User: The target is a PLAT domain-containing protein from an unclassified Streptomyces.

Target sequence: MDEDAFVESGVTTVGEGTRNLSSLTKGKRYEAVVACVGTGAVNVTIGSTPARTQNCDGNAVTYRIQSAPADLTLIIKGSPGASGAVAWQINEEQGH

Starting nanobody, numbered sequentially: EVQLQASGGGLVQPGGSLRLSCAASGITSSIQMMSWYRQAPGKQREVVATITRGGKTYYQDSVEGRFTISRDMAKNTVYLQMNSLKPEDTAVYFCNALTLRGGLRFYWGQGTQVTVSS

A model of the two together, with the target as the first chain:
């Protein structure tokens, strides 16, 4: 694996969620990959974009960041009644 | 790379017990979560239990109280102790590992059949 693309990662519970701030290179392409396992869904907010709902069904979802700000927030919050574990990772987008 | 080997399935009567094992090899230090999934005939694969690197666990409602996920860190092995088995637990059980280093990746083991029948 290309360790140079790696920016940050975390694992937490759906109930706790996360609010993460990453220092990125402005204008570069990145991706956030989120996987949730459990019951219900999480809401994923990346920077200033609208929140996106992702089910906690064990599948990974990739959120592309086409032109990064210098500081990017990643917020993951459980929907009402949701439970389980969530993992996320921010990488610099590889070619293609 | 991570390779997973699941074992421990078999035929058991209702009310019986089985213990599934999932041994991990390769670059195991990158594993952040390990899960057991199952797929019954004609149904979609579903998550049964999950254990995180930090030791937090999650169970599907239908198995909570009957199944226990655990791990042996020295052997890089995750177990699923299945007690009070019911016919509806009949399925192929798969283990799964999620890694976060170098990219978020899922690795799947081959399935092991669990059959609960009189």
């Amino acid at each position: 694996m290309d360790e140079d693309a790696f920016v940050e990662s975390g694992v937490t519970t759906v109930g706790e969620g996360t609010r993460n701030l990453s220092s990125l290179t402005k204008g570069k392409r990145y991706e956030a990959v989120v996987a949730c396992v459990g019951t219900g869904a999480v809401n994923v907010t990346i920077g200033s974009t609208p929140a996106r709902t992702q089910n906690c069904d064990g599948n990974a979802v990739t959120y592309r960041i086409q032109s990064a700000p210098a500081d990017l927030t990643l917020i993951i919050k459980g929907s009402p009644g949701a439970s389980g574990a969530v993992a996320w990772q921010i990488n610099e987008e590889q070619g293609h | 790379e991570v390779q997973l080997q699941a074992s421990g399935g078999g035929l058991v009567q209702p009310g019986g017990s089985l213990r599934l094992s999932c041994a991990a090899s390769g670059i195991t230090s990158s594993i952040q979560m390990m899960s057991w999934y199952r797929q019954a005939p004609g149904k979609q694969r579903e998550v049964v239990a999950t254990i995180t690197r930090g030791g937090k666990t999650y169970y599907q409602d239908s198995v909570e109280g009957r199944f226990t996920i655990s791990r042996d860190m020295a052997k890089n092995t995750v177990y699923l102790q299945m007690n009070s088995l019911k016919p509806e637990d009949t399925a192929v059980y798969f283990c799964n590992a999620l890694t976060l280093r170098g990219g978020l990746r899922f690795y799947w083991g081959q399935g092991t059949q669990v059959t609960v029948s009189s």

Advisor: All structures and binding changes here are computed by a prediction model, not measured.

User: Could p.Thr50Asp give the binder a tighter hold on the target?

Advisor: No, the predicted hold is looser. Thr50, in the binder's CDR2, rests against the target's Val37, and with aspartate no reliable binding pose emerges. This nonpolar spot probably suits a small, uncharged side chain.

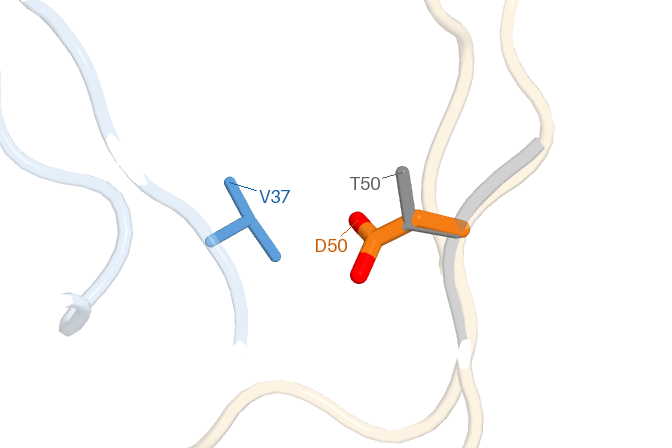
Binder p.Thr50Asp overlaid on the earlier pose near target Val37, with the old side chain gray, the new one orange and target residues blue. Each close-up shows one of several predicted models, with close polar atoms joined by dashes; the text counts only contacts that most of the models share.

User: Does p.Gly102Arg undermine what the running best already does well?

Advisor: No, it is predicted to build on it. Gly102 in CDR3 only grazes the target's Met1 and Asp2, whereas arginine forms a salt bridge with Glu3. The binder's Leu104 also gains contact with target Ala35, so charge need not be the explanation. This becomes the running best.

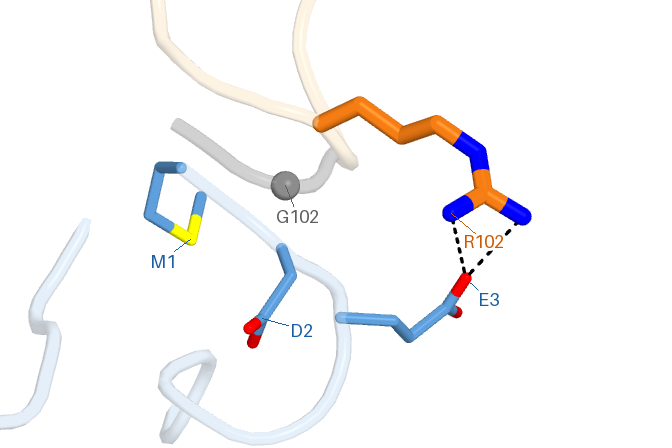
Binder p.Gly102Arg with target Met1, Asp2 and Glu3.

User: Is the p.Leu100Tyr variant a stronger binder than the running best?

Advisor: No, it is predicted to be weaker. Leu100 in CDR3 brushes the target's Ser9 to Val11 and Ala87 to Gln89. Tyrosine leans on Phe6 and Gln89, and other CDR3 residues add contacts, so the contacts don't explain the decline.

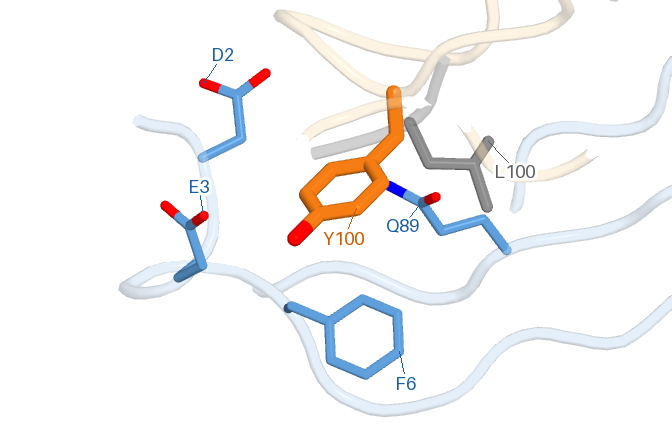
Binder p.Leu100Tyr, the old binder overlaid on the new pose, with target Asp2, Glu3, Phe6 and Gln89.

User: Could p.Phe106Leu tighten the hold?

Advisor: No, the modelled hold is far looser. Phe106 in CDR3 lies against the target's Ala35 and Gly58, and leucine leaves no dependable pose. Such small target residues expose a flat surface, which a ring probably covers better than a branched chain.

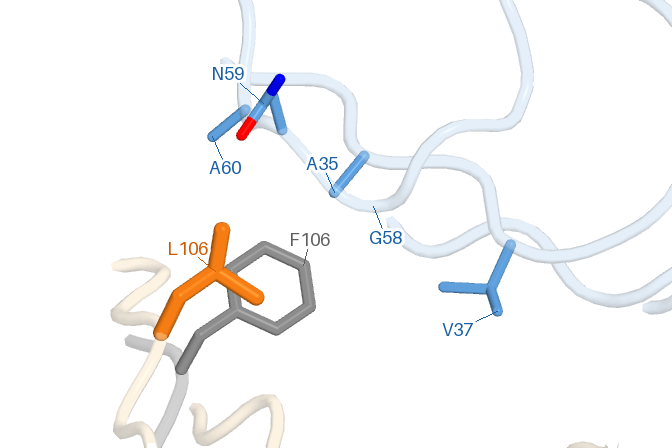
Binder p.Phe106Leu with target Ala35, Val37, Gly58, Asn59 and Ala60.

User: Does p.Thr50Arg undermine the running best?

Advisor: Yes, the prediction says it does. Thr50 now sits lightly against the target's Val37 and Ala85, and arginine gives no trustworthy pose. Both charges fare poorly here, which suggests a confined, nonpolar space.

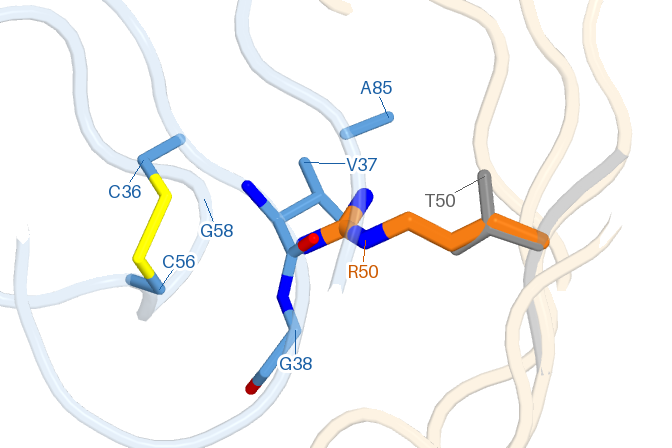
Binder p.Thr50Arg overlaid on the earlier pose near target Val37, Gly38 and Ala85.

User: Is the p.Arg102Val variant a stronger binder?

Advisor: No, its predicted binding is about equivalent. Valine gives up the salt bridge to target Glu3 and only skims Met1, while the binder's Leu104 picks up target Trp88. The bridge therefore looks dispensable. The running best keeps Arg102.

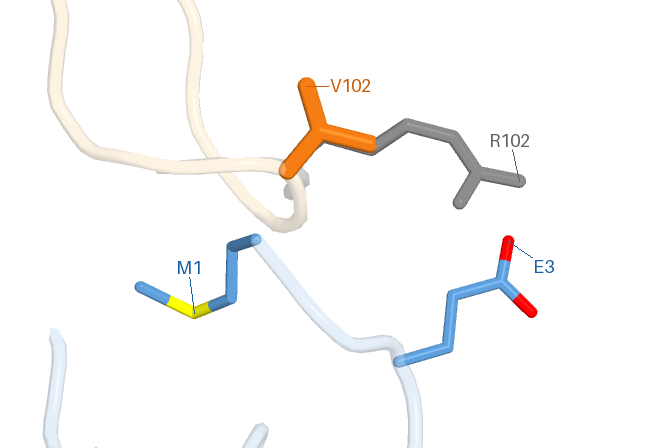
Binder p.Arg102Val with target Met1 and Glu3.

User: Could p.Arg102His give a tighter hold?

Advisor: No, a looser one is expected. Histidine trades the Glu3 bridge for a hydrogen bond to the target's Met1 backbone, and the binder's Leu100 settles against target Gln89. Valine loses the same bridge harmlessly, so the cause is unclear.

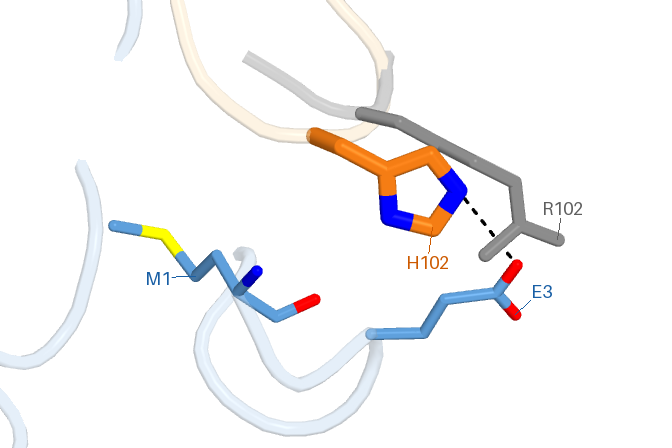
Binder p.Arg102His with target Met1 and Glu3.

User: Does p.Leu98Phe undermine the running best?

Advisor: Yes, in the model it does. Leu98 in CDR3 touches the target's Ala87, and phenylalanine reaches Ala35 as well. Some neighbors gain contacts, but the binder's Leu104 loses Ala35 and its framework Val47 loses target Gly38. The ring may be displacing useful packing.

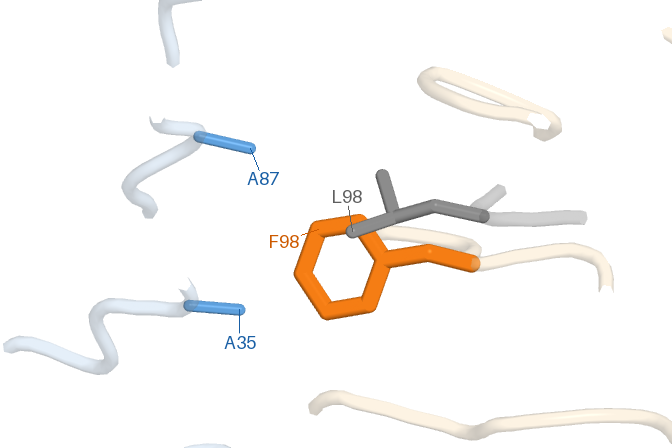
Binder p.Leu98Phe with target Ala35 and Ala87.

User: Is the p.Tyr58Glu variant a stronger binder?

Advisor: No, it is computed to be weaker. The binder's Tyr58, in CDR2, rests on target Gly84. Glutamate contacts Thr13, Ser83 and Gly84, and hydrogen-bonds to Thr13 and the Gly15 backbone. Those bonds may not repay the cost of pulling water off a charge that has no positive partner.

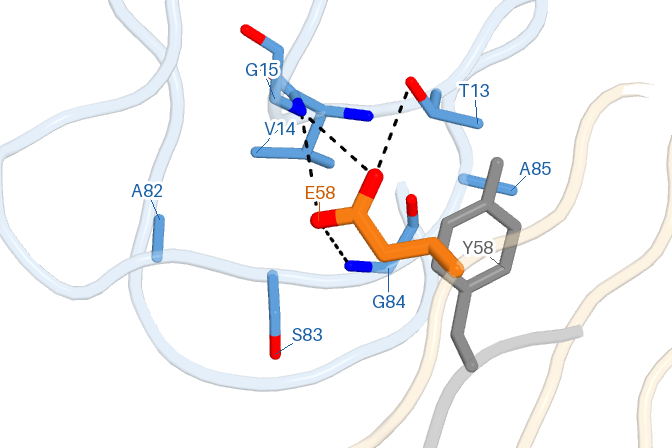
Binder p.Tyr58Glu with target Thr13, Gly15, Ser83 and Gly84.

User: Could p.Tyr58Val tighten the hold?

Advisor: Yes, the predicted hold is far tighter. Where tyrosine rests on Gly84, valine fits against the target's Thr13, Ser83 and Gly84, the same trio as glutamate, but without a charge. The binder's Met33 also gains target Val86, and Phe106 gains Val37, so a compact nonpolar residue may let the surfaces close together. This is the new running best.

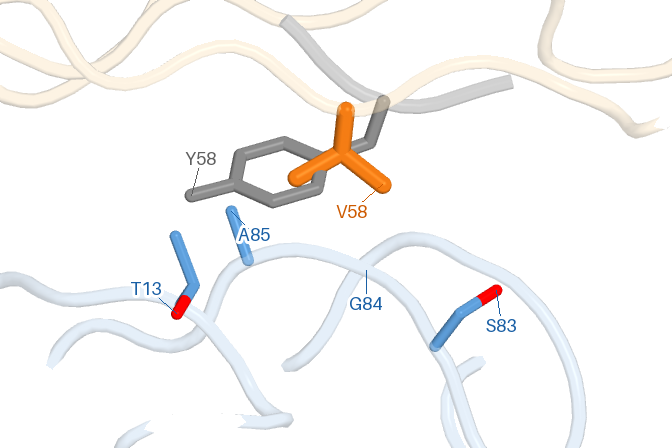
Binder p.Tyr58Val with target Thr13, Ser83, Gly84 and Ala85.

User: Does p.Leu100Phe/p.Arg101Lys/p.Arg102Lys/p.Leu104Ala undermine the running best?

Advisor: No, it builds on it in the prediction, and all four CDR3 substitutions carry forward. Leu100 touches the target's Ser9 and Gln89, whereas phenylalanine lies along Ala87, Trp88 and Gln89. Arg101 only grazes Gln89, while Arg102 by now contacts Asp2 and Asn91 and bridges to Glu31. Both lysines merely brush Met1. Ala104 gives up leucine's packing on Val33 to Ala35 and Ala87, just skimming Val33 and Ala60.

Elsewhere, the binder's Thr50 gains target Ala85, while Val58 loses Ser83 and Phe106 loses Val37. The new ring may compensate for the losses, but no single substitution can be credited.

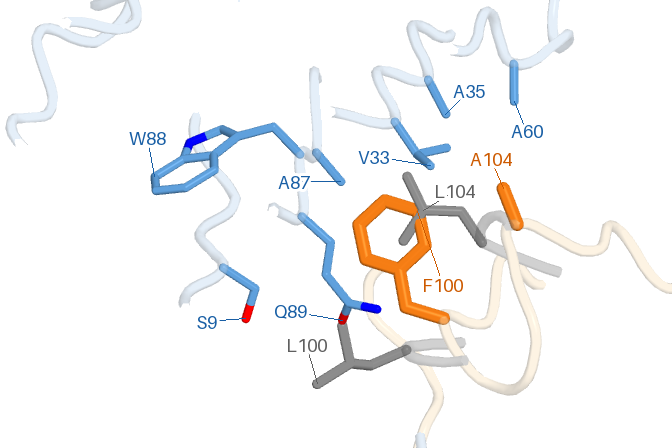
Binder p.Leu100Phe and p.Leu104Ala with target Val33, Ala60, Ala87, Trp88 and Gln89.

User: Is the p.Thr50Phe variant a stronger binder?

Advisor: No, it is predicted to be far weaker. Thr50 nestles against the target's Ala85, and phenylalanine yields no convincing pose. This ring is uncharged, so limited room probably matters here as well as polarity.

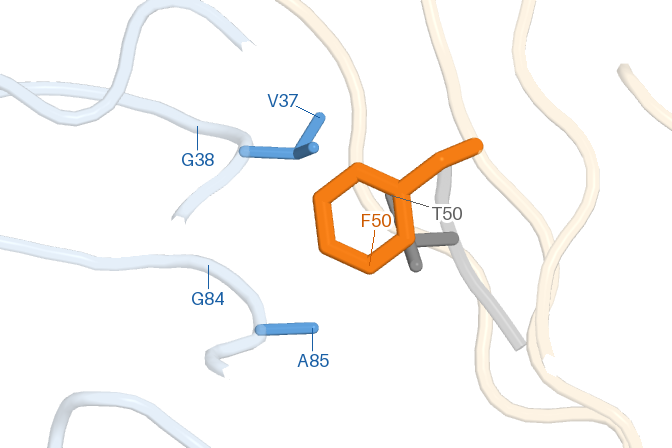
Binder p.Thr50Phe with target Val37, Gly38, Gly84 and Ala85.

User: Could p.Leu98Tyr/p.Phe100Leu/p.Lys101Arg/p.Phe106Ser give a tighter hold?

Advisor: No, the modelled hold stays similar, and the running best is unchanged. Ser106 abandons phenylalanine's contacts with the target's Gly58 and Asn59. Tyr98, however, extends from leucine's Ala35 contact to Val37 and Gly58, hydrogen-bonding to the Gly58 backbone, so one ring may stand in for the other. Leu100 keeps phenylalanine's contacts with Ala87 to Gln89, and position 101 remains marginal.

In CDR1, Gln32 gains a hydrogen bond to target Ser9, and Met33 exchanges Val86 and Ala87 for Val11.

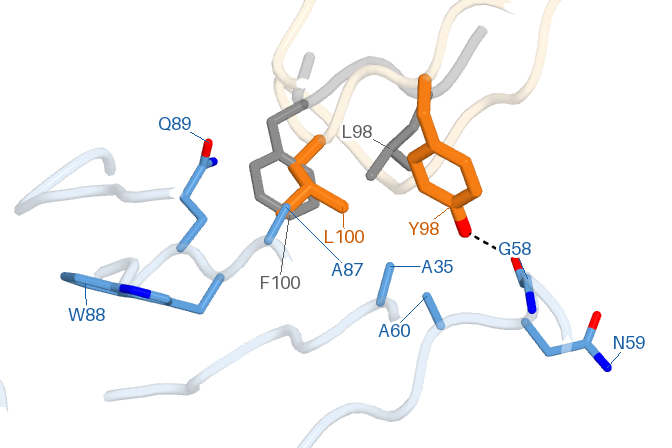
Binder p.Phe100Leu and p.Leu98Tyr with target Ala35, Gly58, Ala87, Trp88 and Gln89.

User: Does p.Met34Val undermine the running best?

Advisor: No, it is expected to keep pace. Neither side chain at this CDR1 position makes lasting contact with the target, which fits a neutral result. Met34 stays.

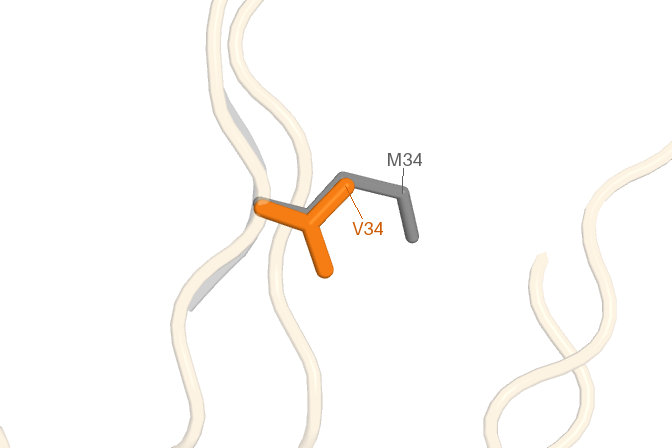
Binder p.Met34Val, with no target residue close enough to draw.

User: Is the p.Gln32Glu/p.Thr52Ser/p.Leu98Phe/p.Phe100Leu variant a stronger binder?

Advisor: No, its predicted binding is far weaker, with no reliable pose. In the running best, Gln32 brushes the target's Val11 and Ala87, Thr52 in CDR2 rests on Val11, Leu98 on Ala35, and Phe100 on Ala87 to Gln89. A new charge and a lost methyl group beside Val11 could both hurt, and Phe98 is unfavorable alone in an earlier design, but their effects can't be separated.

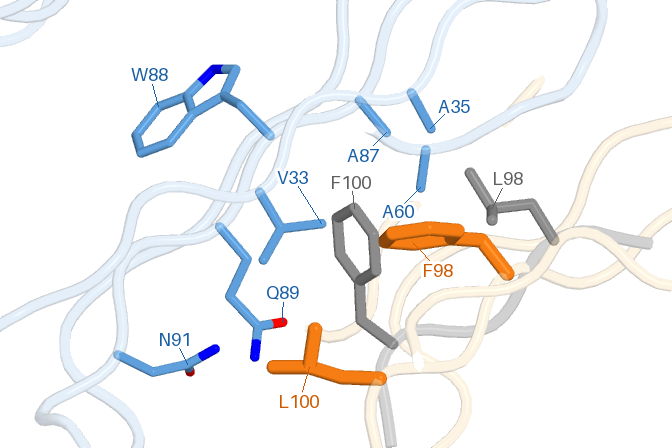
Binder p.Phe100Leu and p.Leu98Phe with target Ala35, Ala87, Trp88 and Gln89.

User: Could p.Met33Ile tighten the hold?

Advisor: No, the computed hold is far looser. Met33 spans the target's Val37, Ala85, Val86 and Ala87. Isoleucine keeps Ala85 and Val86 and adds Val11, but misses Val37 and Ala87. The binder's Phe106 trades Asn59 for Val37, while Val47 and Thr50 lose their packing on Val37 and Ala85, respectively. Methionine's long, flexible chain probably fits where a branched one cannot.

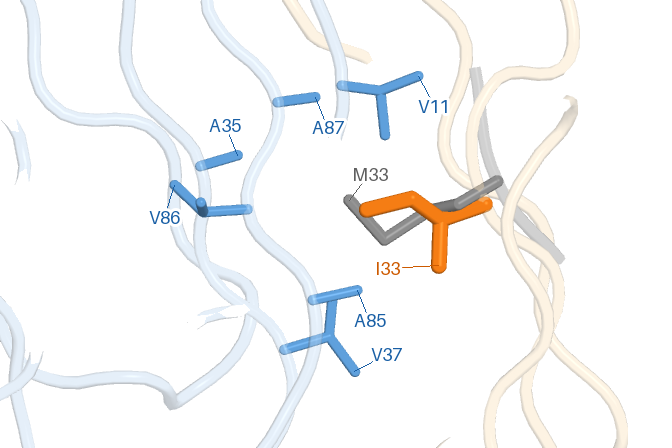
Binder p.Met33Ile with target Val11, Val37, Ala85, Val86 and Ala87.

User: Which design is best overall?

Advisor: The one carrying p.Tyr58Val/p.Leu100Phe/p.Arg101Lys/p.Arg102Lys/p.Leu104Ala. It is predicted to bind far better than the start, with a confidently modelled interface.

Its sequence: EVQLQASGGGLVQPGGSLRLSCAASGITSSIQMMSWYRQAPGKQREVVATITRGGKTVYQDSVEGRFTISRDMAKNTVYLQMNSLKPEDTAVYFCNALTFKKGARFYWGQGTQVTVSS

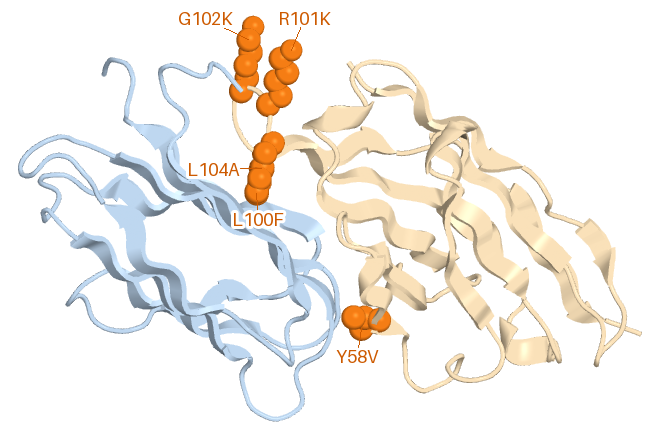
The whole final complex, target pale blue and binder pale orange, with side chains that differ from the start as orange spheres.

User: What does this target want from a binder?

Advisor: The predictions favor close, mostly nonpolar packing across its strands. That means flexible Met33 over the target's Val37 and Ala85 to Ala87, small Thr50 beside Ala85, and compact Val58 against Thr13 and Gly84. In CDR3, they favor Leu98 on Ala35, phenylalanine or possibly leucine at 100 along Ala87 to Gln89, and a ring over target Gly58, supplied by Phe106 or perhaps Tyr98.

Supporting contacts, never varied alone, come from the binder's Val47 on Val37 and Gly38, Thr52 and Arg53 on Val11, and Lys56, which hydrogen-bonds to Thr12 and forms a salt bridge with Glu16.

The predictions disfavor charge or bulk at binder position 50, glutamate at 58, isoleucine at 33 and histidine at 102, as well as lone changes to Phe98, Tyr100 or Leu106. A salt bridge from position 102 appears optional, and extra contacts alone do not promise better predicted binding.